The target is 7,8-dihydroneopterin aldolase from Kaistia: MTDRIFINDLRFFGFHGVLPEEAVLGQRFRVDITAELDLAEAGRTDDLTKTVHYGEMAVLIEEIGRTHRYKLIEALAEAIAKAVFETYPPVERLTVRVTKPEAPVPLATGVISIEIERERPRD

The starting binder is a nanobody (VHH) of 117 residues: QLQLVESGGGLVQAGGSMRLSCAASGFPSIYVMGWHRQAPGKQRELVAKIIASVTTYDDSVKGRFTISRDNTKNTVYLQMNSLKVEDTAVYYCAALTLEGGGVEKYWGQGTQVTVSS

The predicted pose of the binder on its target:
């Protein structure tokens, strides 16, 4: 019984990827996240301190995606997950999906995404 | 070497003001900077943080404390006004950065703030 906050369709321009043209030209990326935490008390009391600042979380994710470069979008997803856990203690589990809607490859169809799911690290 | 150095703490009377500073050196990038505090016998708690231009405050300090950042000096400040005895704590600077192949959180050594009645 775990409540969720969704932040979907976060778009940013970045330079992630293994191809030289990706590092030079960049492309748009999409991030979708699901954060699992207990929201019951926040909902009963209308108390902001009983939840997380999801607007701020969106800015953090965008900043990471825009200002750093990874060869693999899997590594970008890992960095996002670690940053969220370090910044937002109430989050117990996080799902991060990273999509390259406009990957510069000769594909006839298809959109490539990766998704990771992580629990809060112990210690 | 990555360092966070706090300064500006000390003794102040209730109702007074104090400004804390935290100078960050050696960091290639910093995504989150903020202030936490720990009163005796209590857990360390967030006071204020800044991500890009977005500032966030604990409700107990909202309206009294202001966090700001000088990117040219890589320094974060905490302006504390209308101080109360319950604000007495060790105040720690924190930064979230990319280092060593991952996202890392760093802490300063802390600066004592004591508010007397």
């Amino acid at each position: 019984m775990t409540d969720r906050i969704f932040i979907n369709d976060l778009r940013f321009f970045g330079f992630h990827g293994v191809l030289p043209e990706e590092a030079v030209l960049g492309q748009r990326f999409r991030v979708d996240i699901t954060a699992e935490l207990d929201l019951a008390e926040a909902g009963r009391t209308d108390d902001l301190t009983k939840t997380v600042h999801y607007g701020e979380m969106a800015v953090l994710i965008e900043e990471i995606g825009r200002t750093h470069r990874y060869k693999l979008i899997e590594a970008l997803a890992e960095a996002i997950a670690k940053a969220v856990f370090e910044t937002y203690p109430p989050v117990e589990r996080l799902t991060v999906r990273v999509t390259k809607p406009e990957a510069p490859v000769p594909l006839a169809t298809g959109v490539i995404s990766i998704e990771i799911e992580r629990e809060r690290p112990r210690d | 070497q990555l360092q966070l150095v706090e300064s500006g703490g000390g003794l102040v009377q209730a109702g007074g003001s104090m400004r804390l500073s935290c100078a960050a050196s050696g960091f290639p990038s910093i995504y989150v900077m903020g202030w936490h505090r720990q009163a005796p016998g209590k857990q360390r708690e967030l006071v204020a943080k800044i991500i890009a231009s977005v500032t966030t405050y604990d409700d107990s300090v909202k309206g009294r404390f202001t966090i700001s950042r000088d990117n040219t000096k890589n320094t974060v400040y905490l302006q504390m006004n209308s101080l109360k005895v319950e604000d007495t704590a060790v105040y720690y600077c924190a930064a979230l950065t990319l280092e060593g192949g991952g996202v890392e959180k760093y802490w300063g050594q802390g600066t004592q703030v004591t508010v007397s009645s």

The site on the target is mostly helical. One stretch carries acidic Glu56 and Glu63 alongside nonpolar Val59, Leu60 and Ile64, and another carries Ala75, Glu78, Ala79, Lys82, Ala83, Glu86 and Thr87. Loops add His53, His68 and Tyr70. Both chains are numbered sequentially, without an antibody numbering scheme.

All structures and effects on binding described here are computed predictions, presumably reasonable but not measured. Each mutant is compared with the reference, the best design up to that point, which at first is the starting nanobody.

## Mutant 1: position 101

With threonine in place of Gly101 in CDR3, predicted affinity increases. Glycine has no consistent contact with the target, whereas threonine lies against target Ala75, Glu78 and Ala79, and its backbone hydrogen-bonds to Lys82. A small branched side chain plausibly suits the shallow surface over the two alanines. Binder Tyr31 also shifts, from target Glu63, Ile64 and Thr67 to Leu60, Ala83 and Thr87. This mutant becomes the reference.

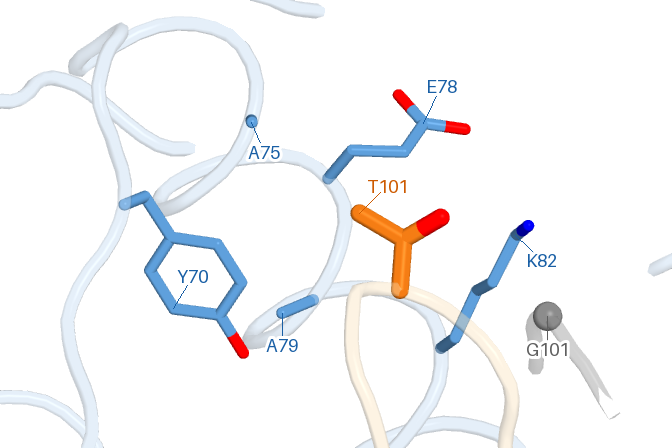
Threonine (orange) in place of Gly101 (gray, earlier binder overlaid on the new pose), with target Tyr70, Ala75, Glu78, Ala79 and Lys82 in blue. In every panel, a dashed line is a polar contact in that particular model; the text follows the consensus of the predictions, so the two can differ.

## Mutant 2: position 29

Asparagine in place of Ser29 in CDR1 leaves predicted affinity essentially unchanged. Both small polar side chains only graze target His68, so the exchange appears to add or remove little. The reference keeps serine.

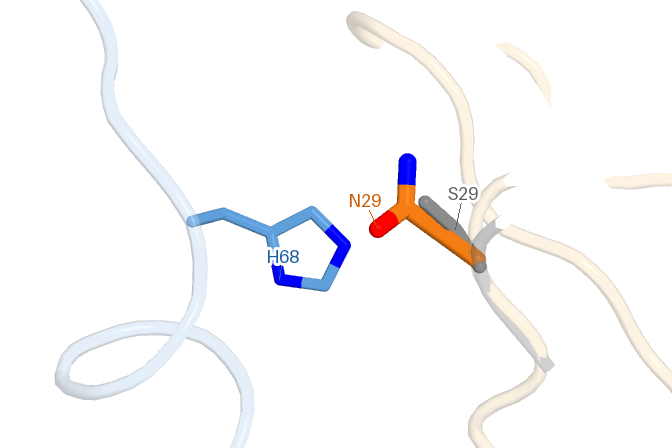
Asparagine in place of Ser29, with target His68.

## Mutant 3: position 56

Arginine in place of Thr56 in CDR2 is expected to hurt binding. Threonine hydrogen-bonds to target Glu56. Arginine forms a salt bridge with that residue, hydrogen-bonds to target His53 and rests against both. These contacts look favorable and do not explain the loss, although immobilizing a long, flexible side chain may carry a cost. Threonine stays.

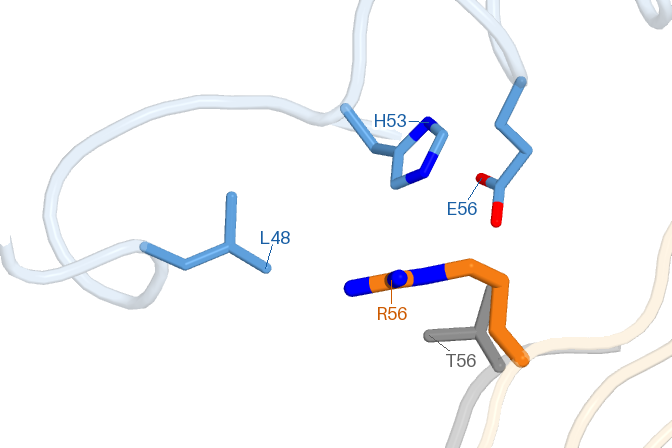
Arginine in place of Thr56, with target Leu48, His53 and Glu56.

## Mutant 4: positions 29 and 100

With tyrosine in place of Ser29 and methionine in place of Gly100 in CDR3, predicted affinity falls sharply. In the reference, Ser29 brushes target His68 and the Gly100 backbone hydrogen-bonds to target Tyr70. The mutant cannot be placed reliably on the target. Two bulkier residues might crowd this target loop, but their effects cannot be separated, and neither is kept.

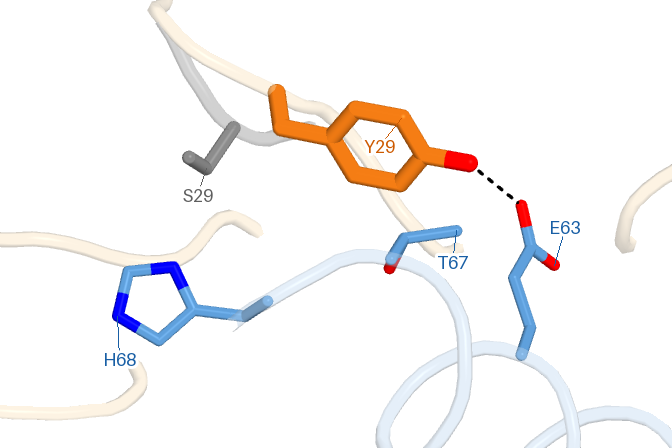
Tyrosine in place of Ser29, with target Glu63, Thr67 and His68.

## Mutant 5: positions 31 and 56

Glutamine in place of Tyr31 in CDR1, together with arginine in place of Thr56, gives lower predicted affinity. Glutamine still meets target Leu60 and reaches His68, but lacks tyrosine's contact with Ala83 and hydrogen bond to Thr87. Arginine lies against target Leu48, His53 and Glu56 without threonine's hydrogen bond.

In CDR3, Leu98 loses a backbone hydrogen bond to target His68 and Thr101 leaves target Ala79, while Lys105 picks up target Glu86. Removing an aromatic ring from a nonpolar patch may contribute, but the arginine is already unfavorable alone. The reference is unchanged.

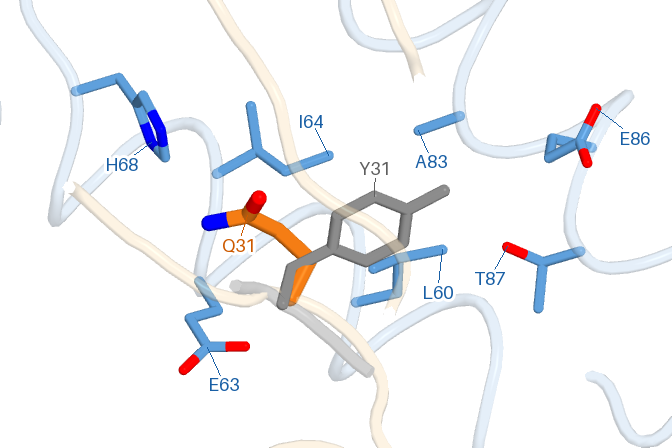
Glutamine in place of Tyr31, with target residues including Leu60, His68, Ala83 and Thr87.

## Mutant 6: position 49

For asparagine in place of Lys49 in CDR2, predicted affinity is much lower. Lysine lies along target Glu56 and forms a salt bridge with it, whereas the mutant has no dependable bound arrangement. Asparagine is neutral and probably too short to serve as a partner for this carboxylate. The substitution is dropped.

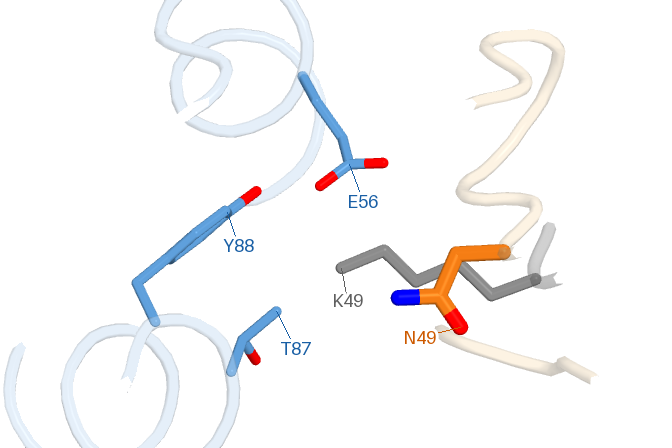
Asparagine in place of Lys49, with target Glu56, Thr87 and Tyr88.

## Mutant 7: position 49

With arginine in place of Lys49, predicted affinity rises. Arginine preserves the salt bridge to target Glu56 and adds a hydrogen bond to the backbone of target Thr87. Binder Ala52 also comes into contact with target Glu63. The broad guanidinium group offers several hydrogen-bond donors, which likely lets it engage two partners at once. This mutant is the new reference.

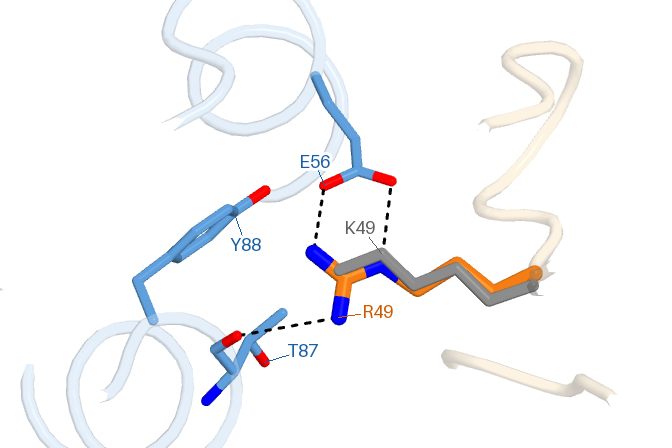
Arginine in place of Lys49, with target Glu56, Thr87 and Tyr88.

## Mutant 8: positions 49 and 56

Histidine in place of Arg49 and tyrosine in place of Thr56 are together expected to hurt binding severely. Both original residues engage target Glu56, arginine through its salt bridge and threonine through a hydrogen bond. No trustworthy complex emerges for the mutant, possibly because two partners of the same carboxylate change at once. Neither substitution is carried forward.

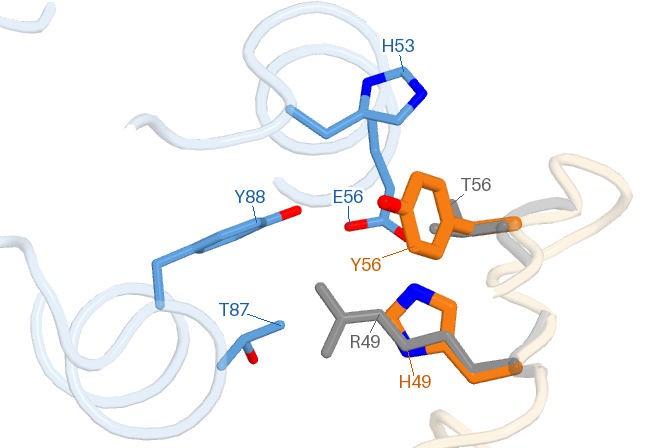
Histidine in place of Arg49 and tyrosine in place of Thr56, overlaid on the reference pose, with target His53, Glu56, Thr87 and Tyr88.

## Mutant 9: positions 49 and 98

With lysine in place of Arg49 and isoleucine in place of Leu98 in CDR3, predicted affinity stays about the same. Lysine holds the salt bridge to target Glu56 but not the bond to Thr87. Isoleucine keeps leucine's packing against target Ile64 and His68, without the Ala79 contact or the backbone hydrogen bond to His68. Binder Tyr31 returns to its starting partners.

Both substitutions conserve chemical character, which may be why the pair is tolerated. The contacts do not show why giving up arginine has no evident cost here. The reference retains Arg49 and Leu98.

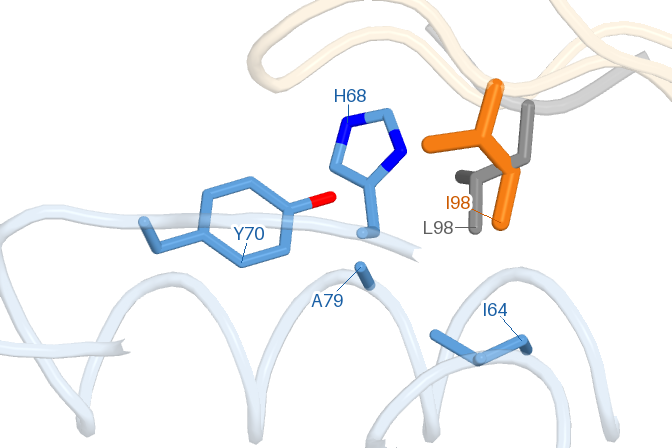
Isoleucine in place of Leu98, with target Ile64, His68, Tyr70 and Ala79.

## Mutant 10: position 103

When CDR3 carries arginine in place of Val103, predicted affinity decreases. Valine sits against target Lys82, Ala83 and Glu86, while arginine finds no lasting partner. It may be too long for this spot, or be repelled by Lys82. Hydrogen bonds from binder Tyr31, Leu98 and Gly100 also disappear, and new contacts of Tyr31 with target Ile64 and Lys105 with target Glu86 apparently do not compensate. Valine is retained.

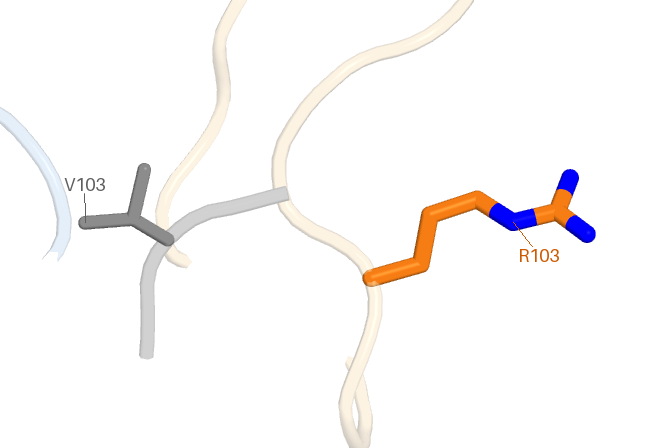
Arginine in place of Val103, with the earlier binder overlaid on the new pose and no target residue near enough to draw.

## Mutant 11: position 49

Histidine in place of Arg49, this time alone, lowers predicted affinity. Histidine touches target Glu56 and hydrogen-bonds to it, but the salt bridge and the bond to target Thr87 are gone, as is the contact of binder Ala52 with target Glu63. A mostly neutral ring seems only a partial substitute for a positive charge. The loss is smaller than in mutant 8, suggesting that the tyrosine there adds to the damage. Arginine stays.

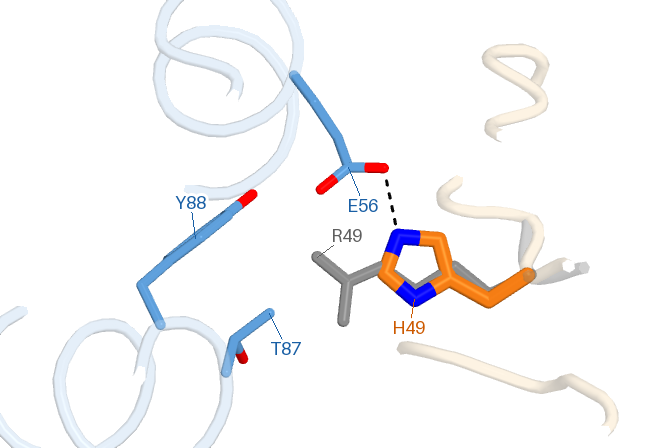
Histidine in place of Arg49, with target Glu56, Thr87 and Tyr88.

## Mutant 12: positions 96 and 98

With lysine in place of Leu96 and serine in place of Leu98, both in CDR3, predicted affinity decreases greatly. In the reference, Leu96 contacts target Glu86 and Leu98 covers target Ile64, His68 and Ala79. The mutant's placement is too uncertain to read contacts from. Loss of nonpolar packing is a likely cause, though it cannot be assigned to either position. Both leucines remain.

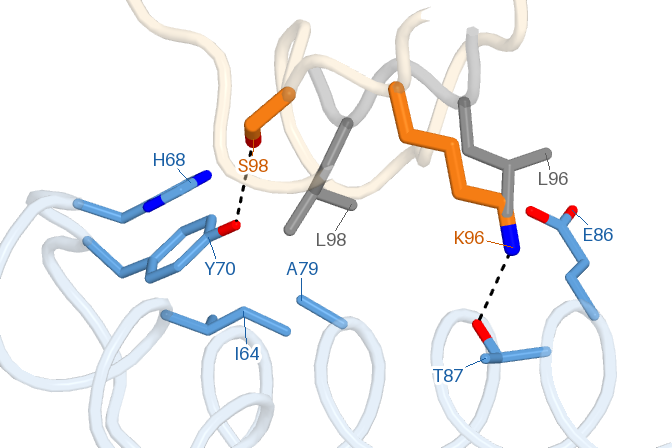
Lysine in place of Leu96 and serine in place of Leu98, with target residues including Ile64, His68, Ala79 and Glu86.

## Mutant 13: positions 49 and 98

Aspartate in place of both Arg49 and Leu98 makes predicted affinity far lower. The nanobody adopts a different pose. Asp49 has no salt bridge to target Glu56 and instead hydrogen-bonds to Thr67 and His68, close to the like charge of Glu63. Asp98 gives up leucine's packing and only skims target His53. Negative charges presumably suit neither the acidic partner of position 49 nor the largely nonpolar patch under position 98. The reference stands.

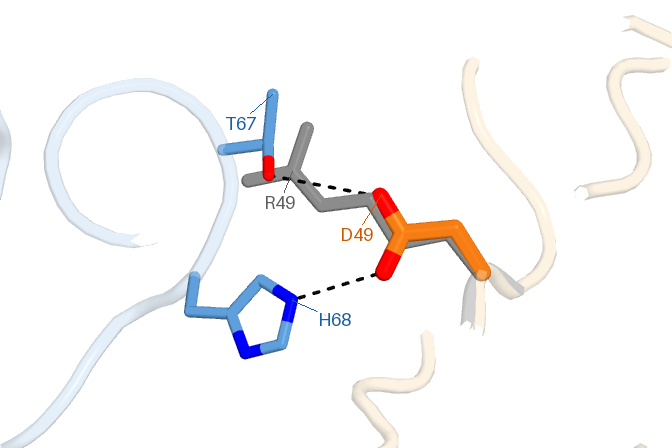
Aspartate in place of Arg49, with the earlier binder overlaid on the new pose and target Thr67 and His68 drawn.

## Mutant 14: positions 29 and 32

Valine in place of Ser29, combined with leucine in place of Val32 in CDR1, is expected to help binding. Valine packs against target His68, which serine only grazes, and leucine just reaches target Thr87 from a position previously without steady contact. Binder Ile51 gains target Val59, and Thr101 gains target Tyr70.

The hydrogen bonds of binder Tyr31 and Leu98 are lost, along with the contact of Ala52 with target Glu63. Added nonpolar packing may outweigh these losses, but neither substitution is tested alone. Both enter the reference.

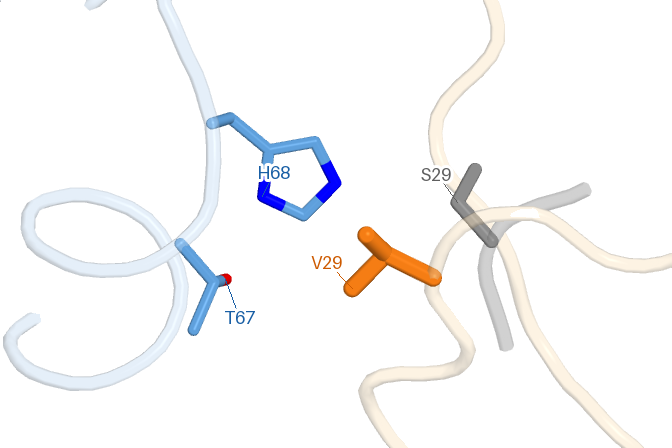
Valine in place of Ser29, with target Thr67 and His68.

## Mutant 15: positions 100 and 102

With leucine in place of Gly100 and aspartate in place of Gly102 in CDR3, predicted affinity is higher. Leucine keeps the backbone hydrogen bond to target Tyr70 and adds packing against that residue. Aspartate forms a salt bridge with target Lys82, which glycine hardly reaches. Binder Tyr31 gains target Ile64, while Leu96 and Thr101 lose target Glu86 and Tyr70, respectively.

Each new side chain complements its neighbor, so either or both may account for the gain. The result also shows that position 100 can accept a sizeable side chain. Both substitutions are carried forward.

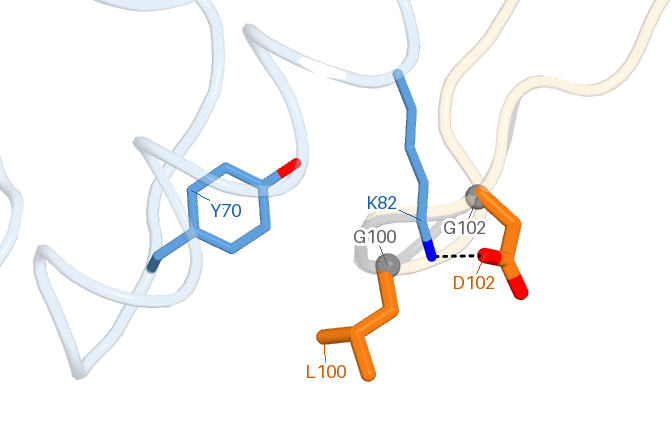
Leucine in place of Gly100 and aspartate in place of Gly102, with target Tyr70 and Lys82.

## Mutant 16: positions 32 and 49

For isoleucine in place of Leu32 with tyrosine in place of Arg49, predicted affinity falls steeply. In the reference, Leu32 has only marginal contact with target Thr87, whereas Arg49 supplies the salt bridge to target Glu56. The mutant yields no credible binding geometry. Given the other substitutions at position 49, the missing charge is the likelier cause, although an isoleucine effect is not excluded. Neither is adopted.

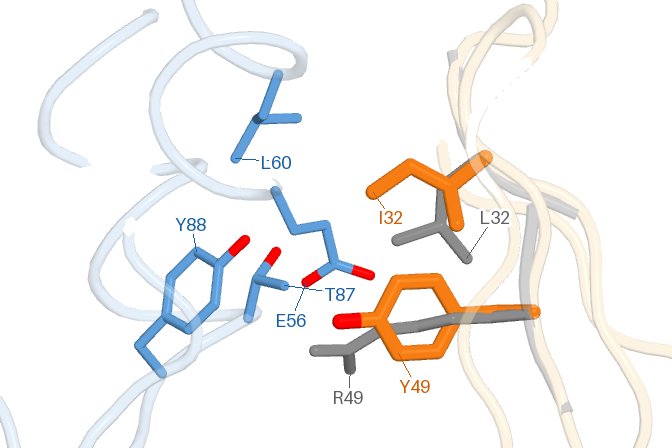
Isoleucine in place of Leu32 and tyrosine in place of Arg49, overlaid on the reference pose, with target Glu56, Leu60, Thr87 and Tyr88.

## The final design and the target's preferences

The best design overall is mutant 15: QLQLVESGGGLVQAGGSMRLSCAASGFPVIYLMGWHRQAPGKQRELVARIIASVTTYDDSVKGRFTISRDNTKNTVYLQMNSLKVEDTAVYYCAALTLELTDVEKYWGQGTQVTVSS

It differs from the start by Val29, Leu32, Arg49, Leu100, Thr101 and Asp102. Its predicted affinity is much higher than that of the starting nanobody, and its interface is modelled with confidence.

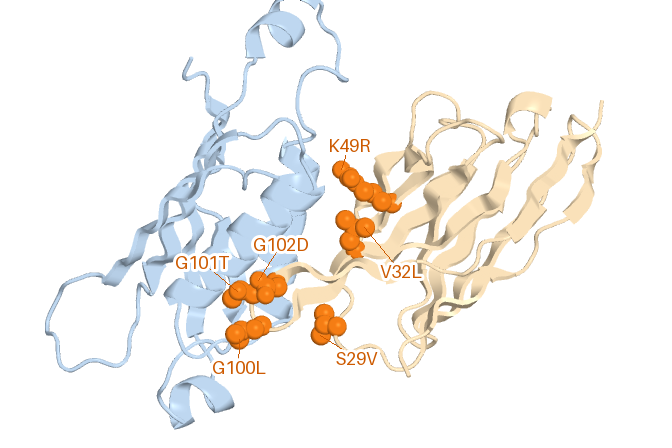
The final complex, with the target in pale blue, the binder in pale orange and the side chains that differ from the start as orange spheres.

The predictions favor a long, positively charged side chain at binder position 49, facing target Glu56, with arginine ahead of lysine in the direct comparison. Binder Thr56 hydrogen-bonds to the same glutamate and is preferred there to arginine.

Packing carries much of the remaining interface. Binder Ile51 and Val54 cover the area around target Val59, Tyr31 lies over target Leu60, Ile64 and Ala83, and an aliphatic residue at position 98 meets target Ile64 and His68. Compact side chains suit positions 101 and 103, where threonine and valine rest on the helix bearing target Lys82. Two further pairs are favored, each tested only jointly: Val29 against target His68 with Leu32, and Leu100 against target Tyr70 with Asp102 opposite target Lys82.

The predictions argue against neutral or acidic residues at position 49 and arginine at 56 or 103. Less certainly, since the evidence comes from double substitutions, they disfavor polar or charged replacements for Leu96 and Leu98, tyrosine at 56, and tyrosine at 29 combined with methionine at 100.